Side-chain swaps in a nanobody against a Nitrospira AraC/XylS-type protein

The target is an HTH araC/xylS-type domain-containing protein from Nitrospira sp. KM1.

Target sequence, possibly one domain of the protein: MGIPFSQYLTSIRITKAKLLLTGEGLSVTDVATMLGFSDSFAFSHFFKRIEGCSPSAFKRRQTSRYDLNYKMMAL

Starting nanobody, numbered sequentially along the chain: QVQLVESGGGLVQPRGSLRLSCAASGFTLSNYLVSWYRQAPGKEREMVSTIYVPLGMTNYSDSVKGRFTISRDNAKNTVYLHMNSLKPEDTAVYYCNAKRGDYNPWGQGTQVTVSS

The two are predicted to dock like this:
Amino acid sequence: MGIPFSQYLTSIRITKAKLLLTGEGLSVTDVATMLGFSDSFAFSHFFKRIEGCSPSAFKRRQTSRYDLNYKMMAL
Amino acid sequence: QVQLVESGGGLVQPRGSLRLSCAASGFTLSNYLVSWYRQAPGKEREMVSTIYVPLGMTNYSDSVKGRFTISRDNAKNTVYLHMNSLKPEDTAVYYCNAKRGDYNPWGQGTQVTVSS
């Protein structure tokens, strides 16, 4: 049996969400808009259900790793 | 001088086509979220299309899906809105917006008029 089309669409949306959240200068609201969610609460609920953490937490984790790596490269 | 300049607006017949340009000067669009908005007289400004330039990811309002295409040309520091199958209800001032963090410049707009 193949994966349901709705489950396939969900995997595409979460992949796009993670890519957008790692981008510089995008807010959670900007990402929600890009993905066609009505608001950031709807997006956050969707994202947390699938990934187990909020979009803000995910973004903070990626930004902190980027800042540390950049600072180490500058040394 | 930092600015966004829209161009390519004009008068066009129904089912016609136009290409709008949003050119940036004083900064580079390659790391920006770029959006087209429109505002018809007496109506609220509405999102038409958006592109996240770094990844080329796009979104469209339902009213323009299948008719409009947003694209980028990083070499020209420009984002385009290709408008096809134009309708009278597409008549509006079209605005370009670029956003990165708290930096959120707007253009002054270009008029599109679709007449019968």
């Amino acid at each position: 049996m193949g994966i349901p089309f709705s489950q396939y669409l969900t995997s595409i949306r979460i992949t796009k969400a993670k890519l957008l959240l790692t981008g510089e200068g995008l807010s959670v609201t900007d990402v929600a808009t890009m993905l066609g969610f009505s608001d950031s609460f709807a997006f956050s609920h969707f994202f947390k259900r699938i990934e187990g953490c909020s979009p803000s937490a995910f973004k903070r984790r990626q930004t902190s790793r980027y800042d540390l790596n950049y600072k180490m490269m500058a040394l | 001088q930092v600015q966004l300049v829209e161009s390519g607006g004009g008068l066009v017949q129904p089912r016609g086509s136009l290409r709008l340009s949003c050119a940036a000067s004083g900064f580079t669009l390659s790391n920006y979220l770029v959006s087209w908005y429109r505002q018809a007289p007496g109506k609220e400004r509405e999102m038409v299309s958006t592109i996240y330039v770094p990844l080329g990811m796009t979104n469209y309002s339902d009213s323009v899906k299948g008719r409009f295409t947003i694209s980028r040309d990083n070499a020209k520091n420009t984002v385009y809105l290709h408008m096809n199958s134009l309708k009278p209800e597409d008549t509006a001032v079209y605005y370009c917006n670029a956003k990165r963090g708290d930096y959120n410049p707007w253009g002054q707009g270009t008029q599109v008029t679709v007449s019968s």

Every structure described here, and every gain, loss or lack of change in binding, is computed rather than measured.

Mutant 1. The starting design is the reference, and the swaps are p.Asn59His and p.Lys99Tyr. In CDR2, Asn59 hydrogen-bonds to the backbone of target Thr33 and rests on target Met34. In CDR3, Lys99 forms a salt bridge with target Asp30. On a budget that covers only better binders, does this pair qualify? Prediction: It doesn't; modelled binding goes down, and no reliable pose emerges. Tyrosine cannot replace the charge pairing and histidine may misplace the hydrogen bond, but either swap could be responsible.

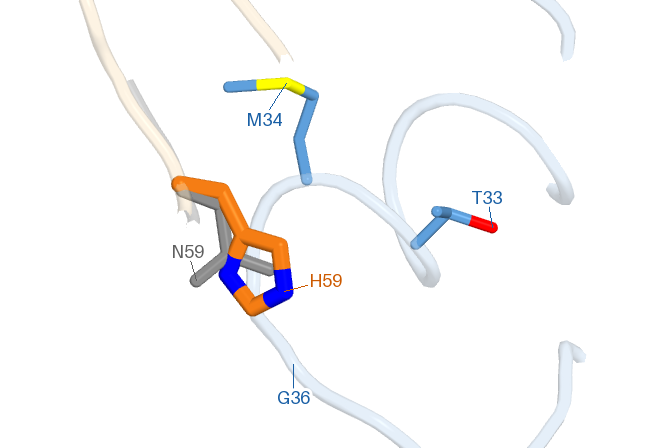
The p.Asn59His swap is laid onto the reference pose near target Thr33 and Met34, with the old side chain gray, the new one orange and target residues blue. Here and below, any dashes link polar atoms that lie close in one sampled model; the discussion ignores those that don't recur across predictions.

Mutant 2. Leu55 in CDR2 lies against Leu19, in a target helix. Does p.Leu55Phe weaken binding? Prediction: No, computed binding looks about the same, so the reference stays. Phe55 keeps that contact and also reaches target Leu20. The site seems to have room for a ring, without rewarding the extra hydrophobic surface.

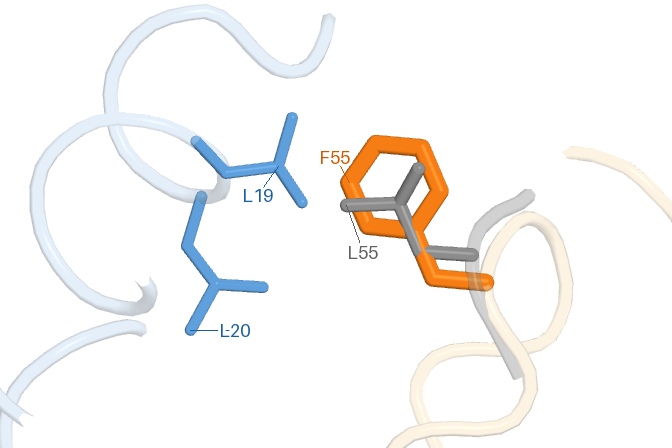
The p.Leu55Phe swap is shown beside target Leu19 and Leu20.

Mutant 3. Met57 in CDR2 nestles against target Lys16 and Leu20, while Arg100 in CDR3 forms a salt bridge with target Glu24. Is the mutant with p.Met57Lys and p.Arg100Gln a tighter or a looser binder than the reference? Prediction: Looser, with no dependable placement on the target. Lysine would bring a positive charge close to target Lys16, and glutamine gives up the charge that pairs with Glu24. Both are plausible costs.

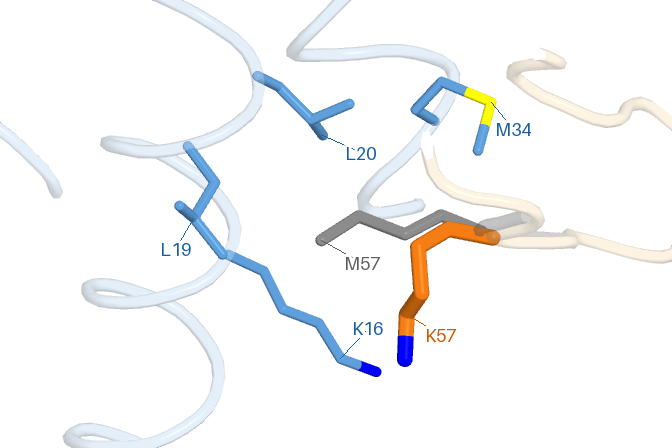
The p.Met57Lys swap is overlaid on the reference pose near target Lys16, Leu19, Leu20 and Met34.

Mutant 4. Would p.Leu55Arg, replacing the CDR2 leucine that touches target Leu19, strengthen the nanobody's grip? Prediction: No, expected binding stays roughly where it was, and the swap is not kept. Arg55 forms a salt bridge with target Glu24, and binder Tyr52 gains a hydrogen bond to the same residue. However, binder Leu33 loses touch with target Leu26, and binder Gly101 loses its backbone hydrogen bond to target Gly25. The gains and losses may cancel.

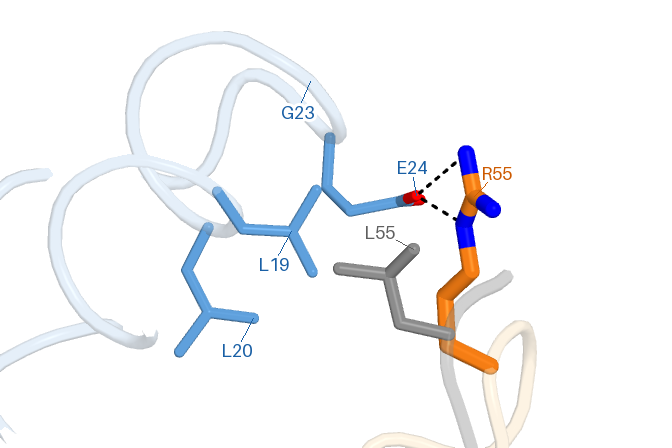
The p.Leu55Arg swap appears with target Leu19, Leu20 and Glu24.

Mutant 5. Here p.Met57Tyr replaces the methionine lying on target Lys16 and Leu20, and p.Arg100Leu replaces the arginine paired with target Glu24. If only improvements are worth making, does this mutant qualify? Prediction: It doesn't; predicted binding falls and the pose is uncertain. A stiff ring may fit less well than flexible methionine, and leucine offers the glutamate no polar partner. The two effects cannot be separated.

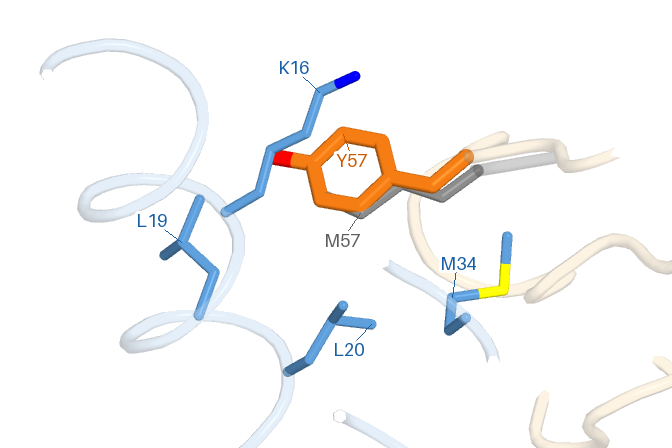
The p.Met57Tyr swap is shown among target Lys16, Leu19, Leu20 and Met34.

Mutant 6. Binder Lys99 lies against target Asp30 and pairs with its charge. Does p.Leu in its place, the swap p.Lys99Leu, weaken binding? Prediction: Yes, in the model it does, and no convincing pose remains. Since this swap is made alone, the loss belongs to position 99. A long, positive side chain probably suits the acidic Asp30 better than a branched hydrocarbon does.

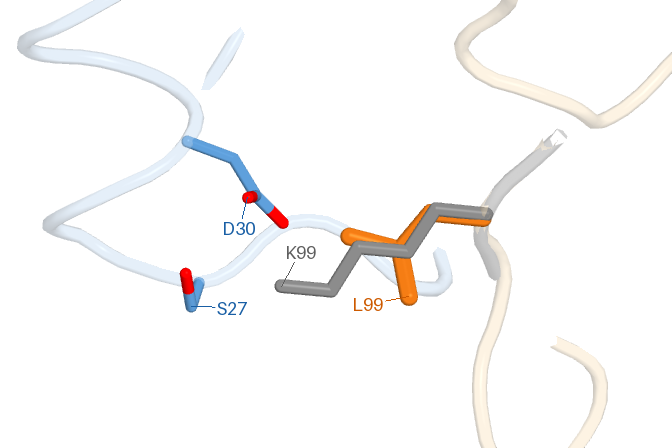
The p.Lys99Leu swap is laid onto the reference pose near target Ser27 and Asp30.

Mutant 7. Leu33 in CDR1 sits against target Leu26 and Asp30, and binder Arg100 pairs with target Glu24. Do p.Leu33Ser and p.Arg100Lys make a tighter or a looser binder? Prediction: Looser, and the complex cannot be placed with confidence. Serine removes most of a hydrophobic side chain, while lysine keeps the charge but lacks arginine's broad hydrogen-bonding tip. Either might account for the drop.

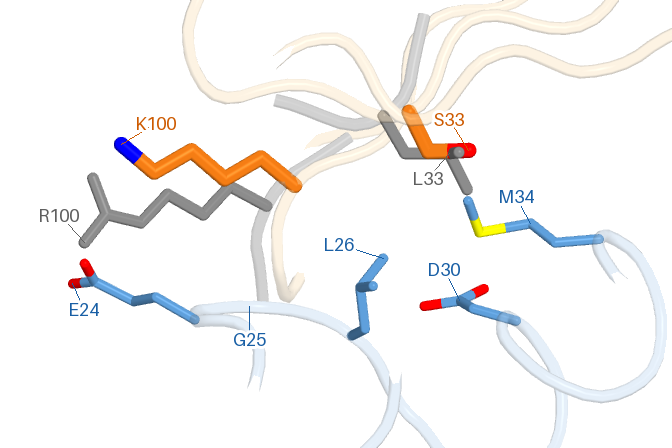
The p.Leu33Ser and p.Arg100Lys swaps appear with target Glu24, Leu26, Asp30 and Met34.

Mutant 8. The ring of Tyr52 in CDR2 covers target Leu20 and Leu26. Would p.Tyr52Ser strengthen the grip? Prediction: No, it weakens the modelled grip and leaves no trustworthy pose. Serine retains a hydroxyl but is far too short to span the two leucines, which suggests that the ring's bulk matters on this hydrophobic patch.

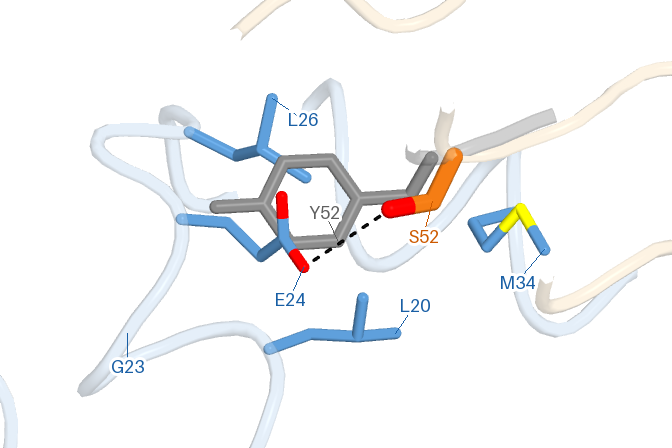
The p.Tyr52Ser swap is shown near target Leu20, Glu24, Leu26 and Met34.

Mutant 9. The swap p.Leu33Asp changes the CDR1 leucine that contacts target Leu26 and Asp30. Does it earn a place in a budget reserved for improvements? Prediction: It doesn't; computed binding goes down, with no settled pose. The likely trouble is twofold: aspartate is a poor partner for a leucine, and its negative charge would sit near the target's own Asp30.

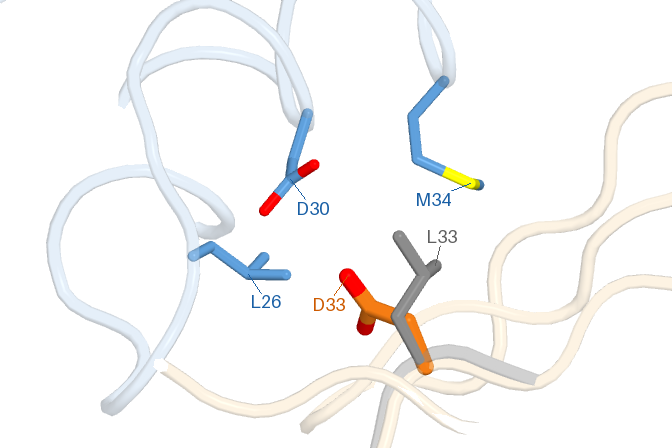
The p.Leu33Asp swap is overlaid on the reference pose beside target Leu26, Asp30 and Met34.

Mutant 10. Pro54 in CDR2 makes no consistent contact with the target. Does p.Pro54Arg weaken binding? Prediction: No, it strengthens predicted binding by a large margin, and this mutant becomes the reference. Arg54 forms a salt bridge with target Glu24. Binder Tyr52 now lies against Glu24 and hydrogen-bonds to it, and binder Leu33 reaches target Thr33. Binder Lys99 loses its close packing on target Asp30 but keeps the salt bridge, and the bond between binder Gly101 and target Gly25 disappears. The new charge pair need not explain the gain, since removing a rigid proline may itself let the loop settle better.

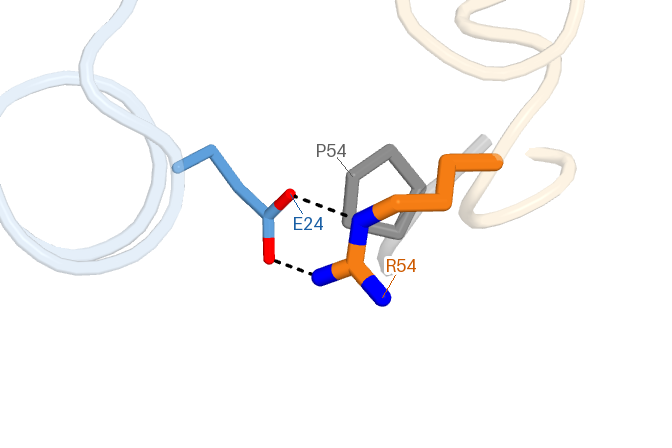
The p.Pro54Arg swap is shown with target Glu24.

Mutant 11. In the new reference, binder Leu33 touches target Leu26, Asp30, Thr33 and Met34, and binder Lys99 pairs with target Asp30. Do p.Leu33Val and p.Lys99Arg give a tighter or a looser binder? Prediction: Tighter, and both swaps are carried into the reference. Val33 contacts only target Met34, while Arg99 lies along target Thr29 and Asp30 without a salt bridge. Binder Asn59 gains hydrogen bonds to the backbone of target Met34 and Leu35. A smaller hydrophobic residue may let the surfaces seat better, but neither swap can be credited alone.

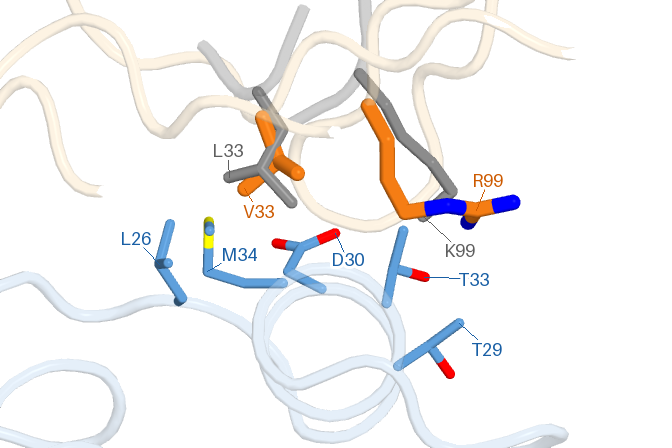
The p.Leu33Val and p.Lys99Arg swaps appear with target Leu26, Thr29, Asp30, Thr33 and Met34.

Mutant 12. Binder Arg99 rests on target Thr29 and Asp30. Its neighbor Arg100 now hydrogen-bonds to the backbone of target Glu24 and Gly25 and lies against target Leu26. Would p.Arg99Val with p.Arg100Phe strengthen the grip? Prediction: No, the expected grip is far weaker, and no reliable pose is found. Together the swaps strip CDR3 of two long, positive hydrogen-bond donors, which probably suit the acidic side chains and backbone oxygens opposite.

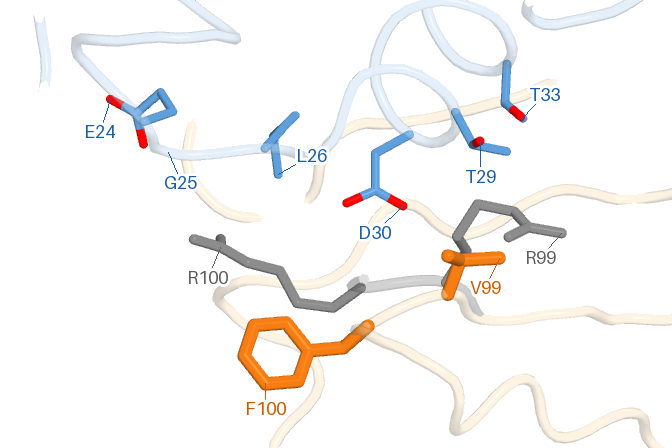
The p.Arg99Val and p.Arg100Phe swaps are laid onto the reference pose near target Glu24, Gly25, Leu26, Thr29 and Asp30.

Mutant 13. Ser35 in CDR1 only grazes target Thr33, and Gly101 in CDR3 hydrogen-bonds through its backbone to target Asp30. With room only for better binders, does the pair p.Ser35Arg and p.Gly101Tyr qualify? Prediction: It doesn't; modelled binding drops sharply and the pose becomes unclear. Both swaps put a large residue in place of a tiny one, so crowding is a plausible cause. Losing glycine's flexibility could also disturb the backbone bond.

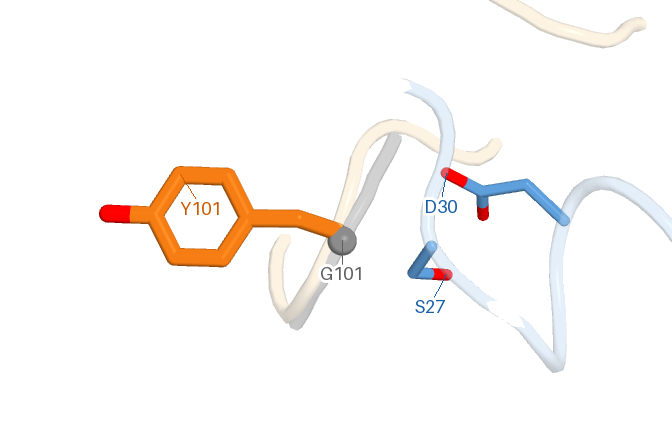
The p.Gly101Tyr swap is overlaid on the reference pose near target Ser27 and Asp30.

Mutant 14. Binder Arg54 forms a salt bridge with target Glu24, and binder Leu55 now leans on that same glutamate. Do p.Arg54Gln and p.Leu55Gly weaken binding? Prediction: Yes, greatly, and the model yields no credible pose. Glycine removes a contacting side chain and may leave CDR2 too floppy. Glutamine removes the charge at position 54, but this pair cannot show whether that matters.

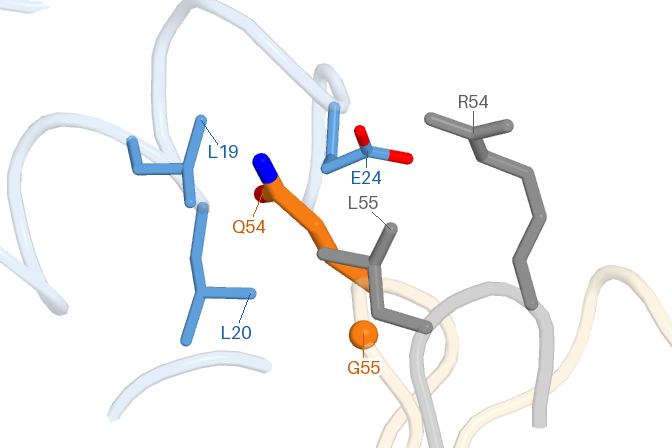
The p.Arg54Gln and p.Leu55Gly swaps are laid onto the reference pose near target Leu19, Leu20 and Glu24.

Mutant 15. Binder Arg100 bonds to the backbone of target Glu24 and Gly25 while resting on target Leu26. Is the p.Arg100Tyr mutant tighter or looser than the reference? Prediction: Much looser. Tyr100 still covers Leu26 but makes neither hydrogen bond, and binder Asn59 also loses its bond to the backbone of target Met34. This single swap suggests that packing alone is insufficient here, and that arginine's polar tip helps hold the interface in register.

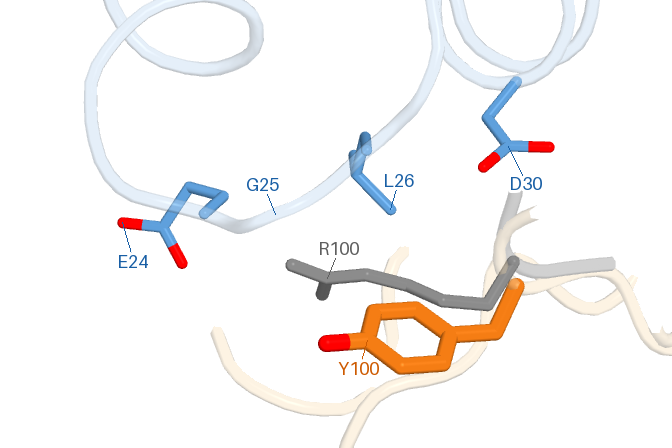
The p.Arg100Tyr swap is shown with target Glu24, Gly25, Leu26 and Asp30.

Mutant 16. Ile51 in CDR2 just brushes target Met34, and binder Arg100 contacts the target stretch from Glu24 to Leu26. Would p.Ile51Phe with p.Arg100Glu strengthen the grip? Prediction: No, the computed grip weakens severely, with no dependable pose. Glutamate cannot donate arginine's hydrogen bonds and brings negative charge toward target Glu24 and Asp30. That reading fits mutant 15, although the bulkier Phe51 may contribute.

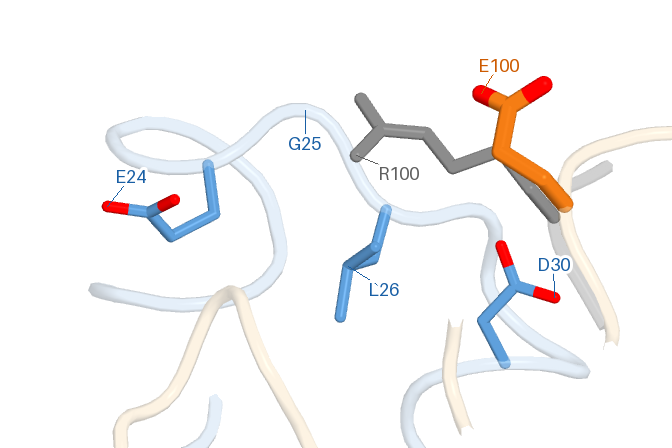
The p.Arg100Glu swap is overlaid on the reference pose near target Glu24, Gly25, Leu26 and Asp30.

Mutant 17. Binder Ser35 makes marginal contact with target Thr33, and binder Leu55 lies against target Glu24. Would p.Ser35Asp with p.Leu55Val qualify for spending limited to improvements? Prediction: It wouldn't; predicted binding falls steeply and the placement is unresolved. Aspartate may be hard to accommodate near an already acidic surface, and valine has less reach than leucine. Neither is tested alone, so the cause remains open.

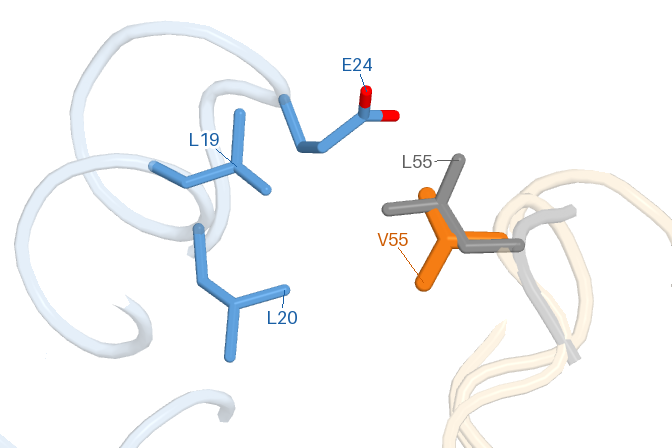
The p.Leu55Val swap is laid onto the reference pose near target Leu19, Leu20 and Glu24.

Mutant 18. Thr58 in CDR2 has only a glancing contact with target Met34. Does p.Thr58Phe weaken binding? Prediction: Yes, modelled binding is weaker. Phe58 still hardly reaches Met34, and neighboring binder Asn59 loses its hydrogen bond to that residue's backbone. The ring seems to add no useful packing and may nudge the strand out of position.

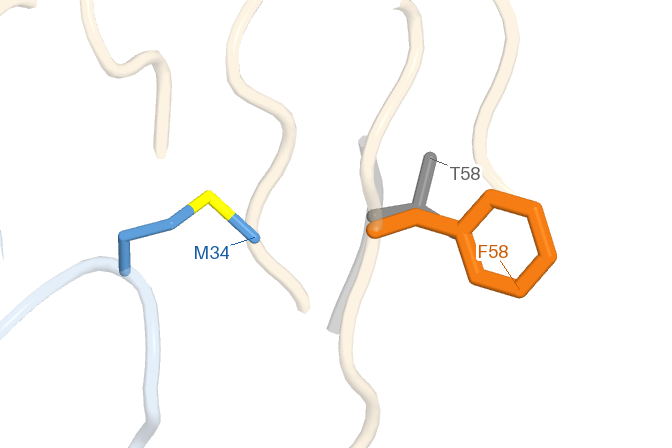
The p.Thr58Phe swap is shown beside target Met34.

Mutant 19. Binder Arg54 makes a salt bridge with target Glu24. Does p.Arg54Ala give a tighter or a looser binder? Prediction: Neither; expected affinity roughly matches the reference, which is retained. Ala54 only skims Glu24, so the salt bridge appears dispensable. This suggests that mutant 10 gains mainly from losing proline, and that the loss in mutant 14 involves more than the missing charge.

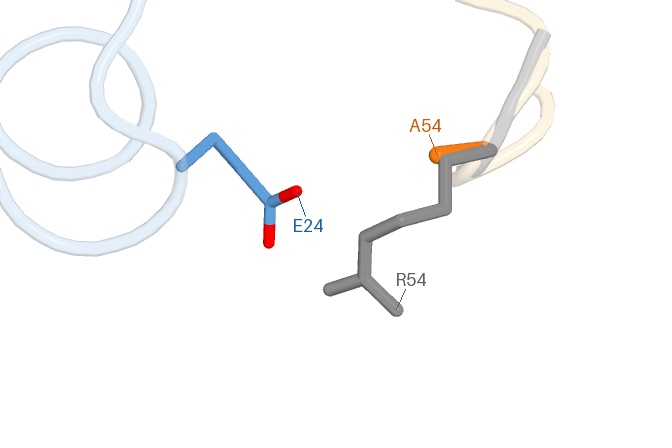
The p.Arg54Ala swap is shown with target Glu24.

The best design overall is mutant 11, carrying p.Leu33Val, p.Pro54Arg and p.Lys99Arg. It is predicted to bind far better than the starting nanobody, with moderate confidence in the modelled interface.

Final sequence: QVQLVESGGGLVQPRGSLRLSCAASGFTLSNYVVSWYRQAPGKEREMVSTIYVRLGMTNYSDSVKGRFTISRDNAKNTVYLHMNSLKPEDTAVYYCNARRGDYNPWGQGTQVTVSS

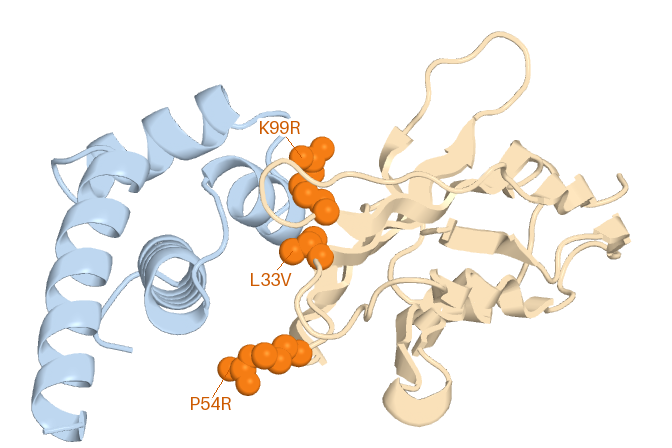
The whole final complex shows the target in pale blue, the binder in pale orange and the side chains that differ from the start as orange spheres.

What does this target want from a binder? The predictions favor hydrophobic cover for target Leu20, Leu26 and Met34. Binder Tyr52 spans all three and hydrogen-bonds to target Glu24, so a large ring is preferred to a small polar residue there. Binder Val33, Thr50 and Met57 also meet Met34, while Asn59 holds the backbone of target Met34 and Leu35, though these choices are less directly tested.

In CDR3, the predictions favor long, positive side chains: lysine or arginine at 99 beside target Asp30, and arginine at 100 for the backbone of target Glu24 and Gly25. Gly101 adds a backbone bond to Asp30. In CDR2, position 54 does better with arginine or alanine than with proline, and position 55 accepts leucine, phenylalanine or arginine in the starting design. An extra salt bridge to Glu24 brings no clear predicted benefit by itself.

The predictions argue against aspartate at binder position 33, serine at 52, phenylalanine at 58, leucine at 99 and tyrosine at 100. Shrinking position 55 or changing 35, 51, 57, 59 or 101 also calls for caution, although those losses appear only in paired swaps.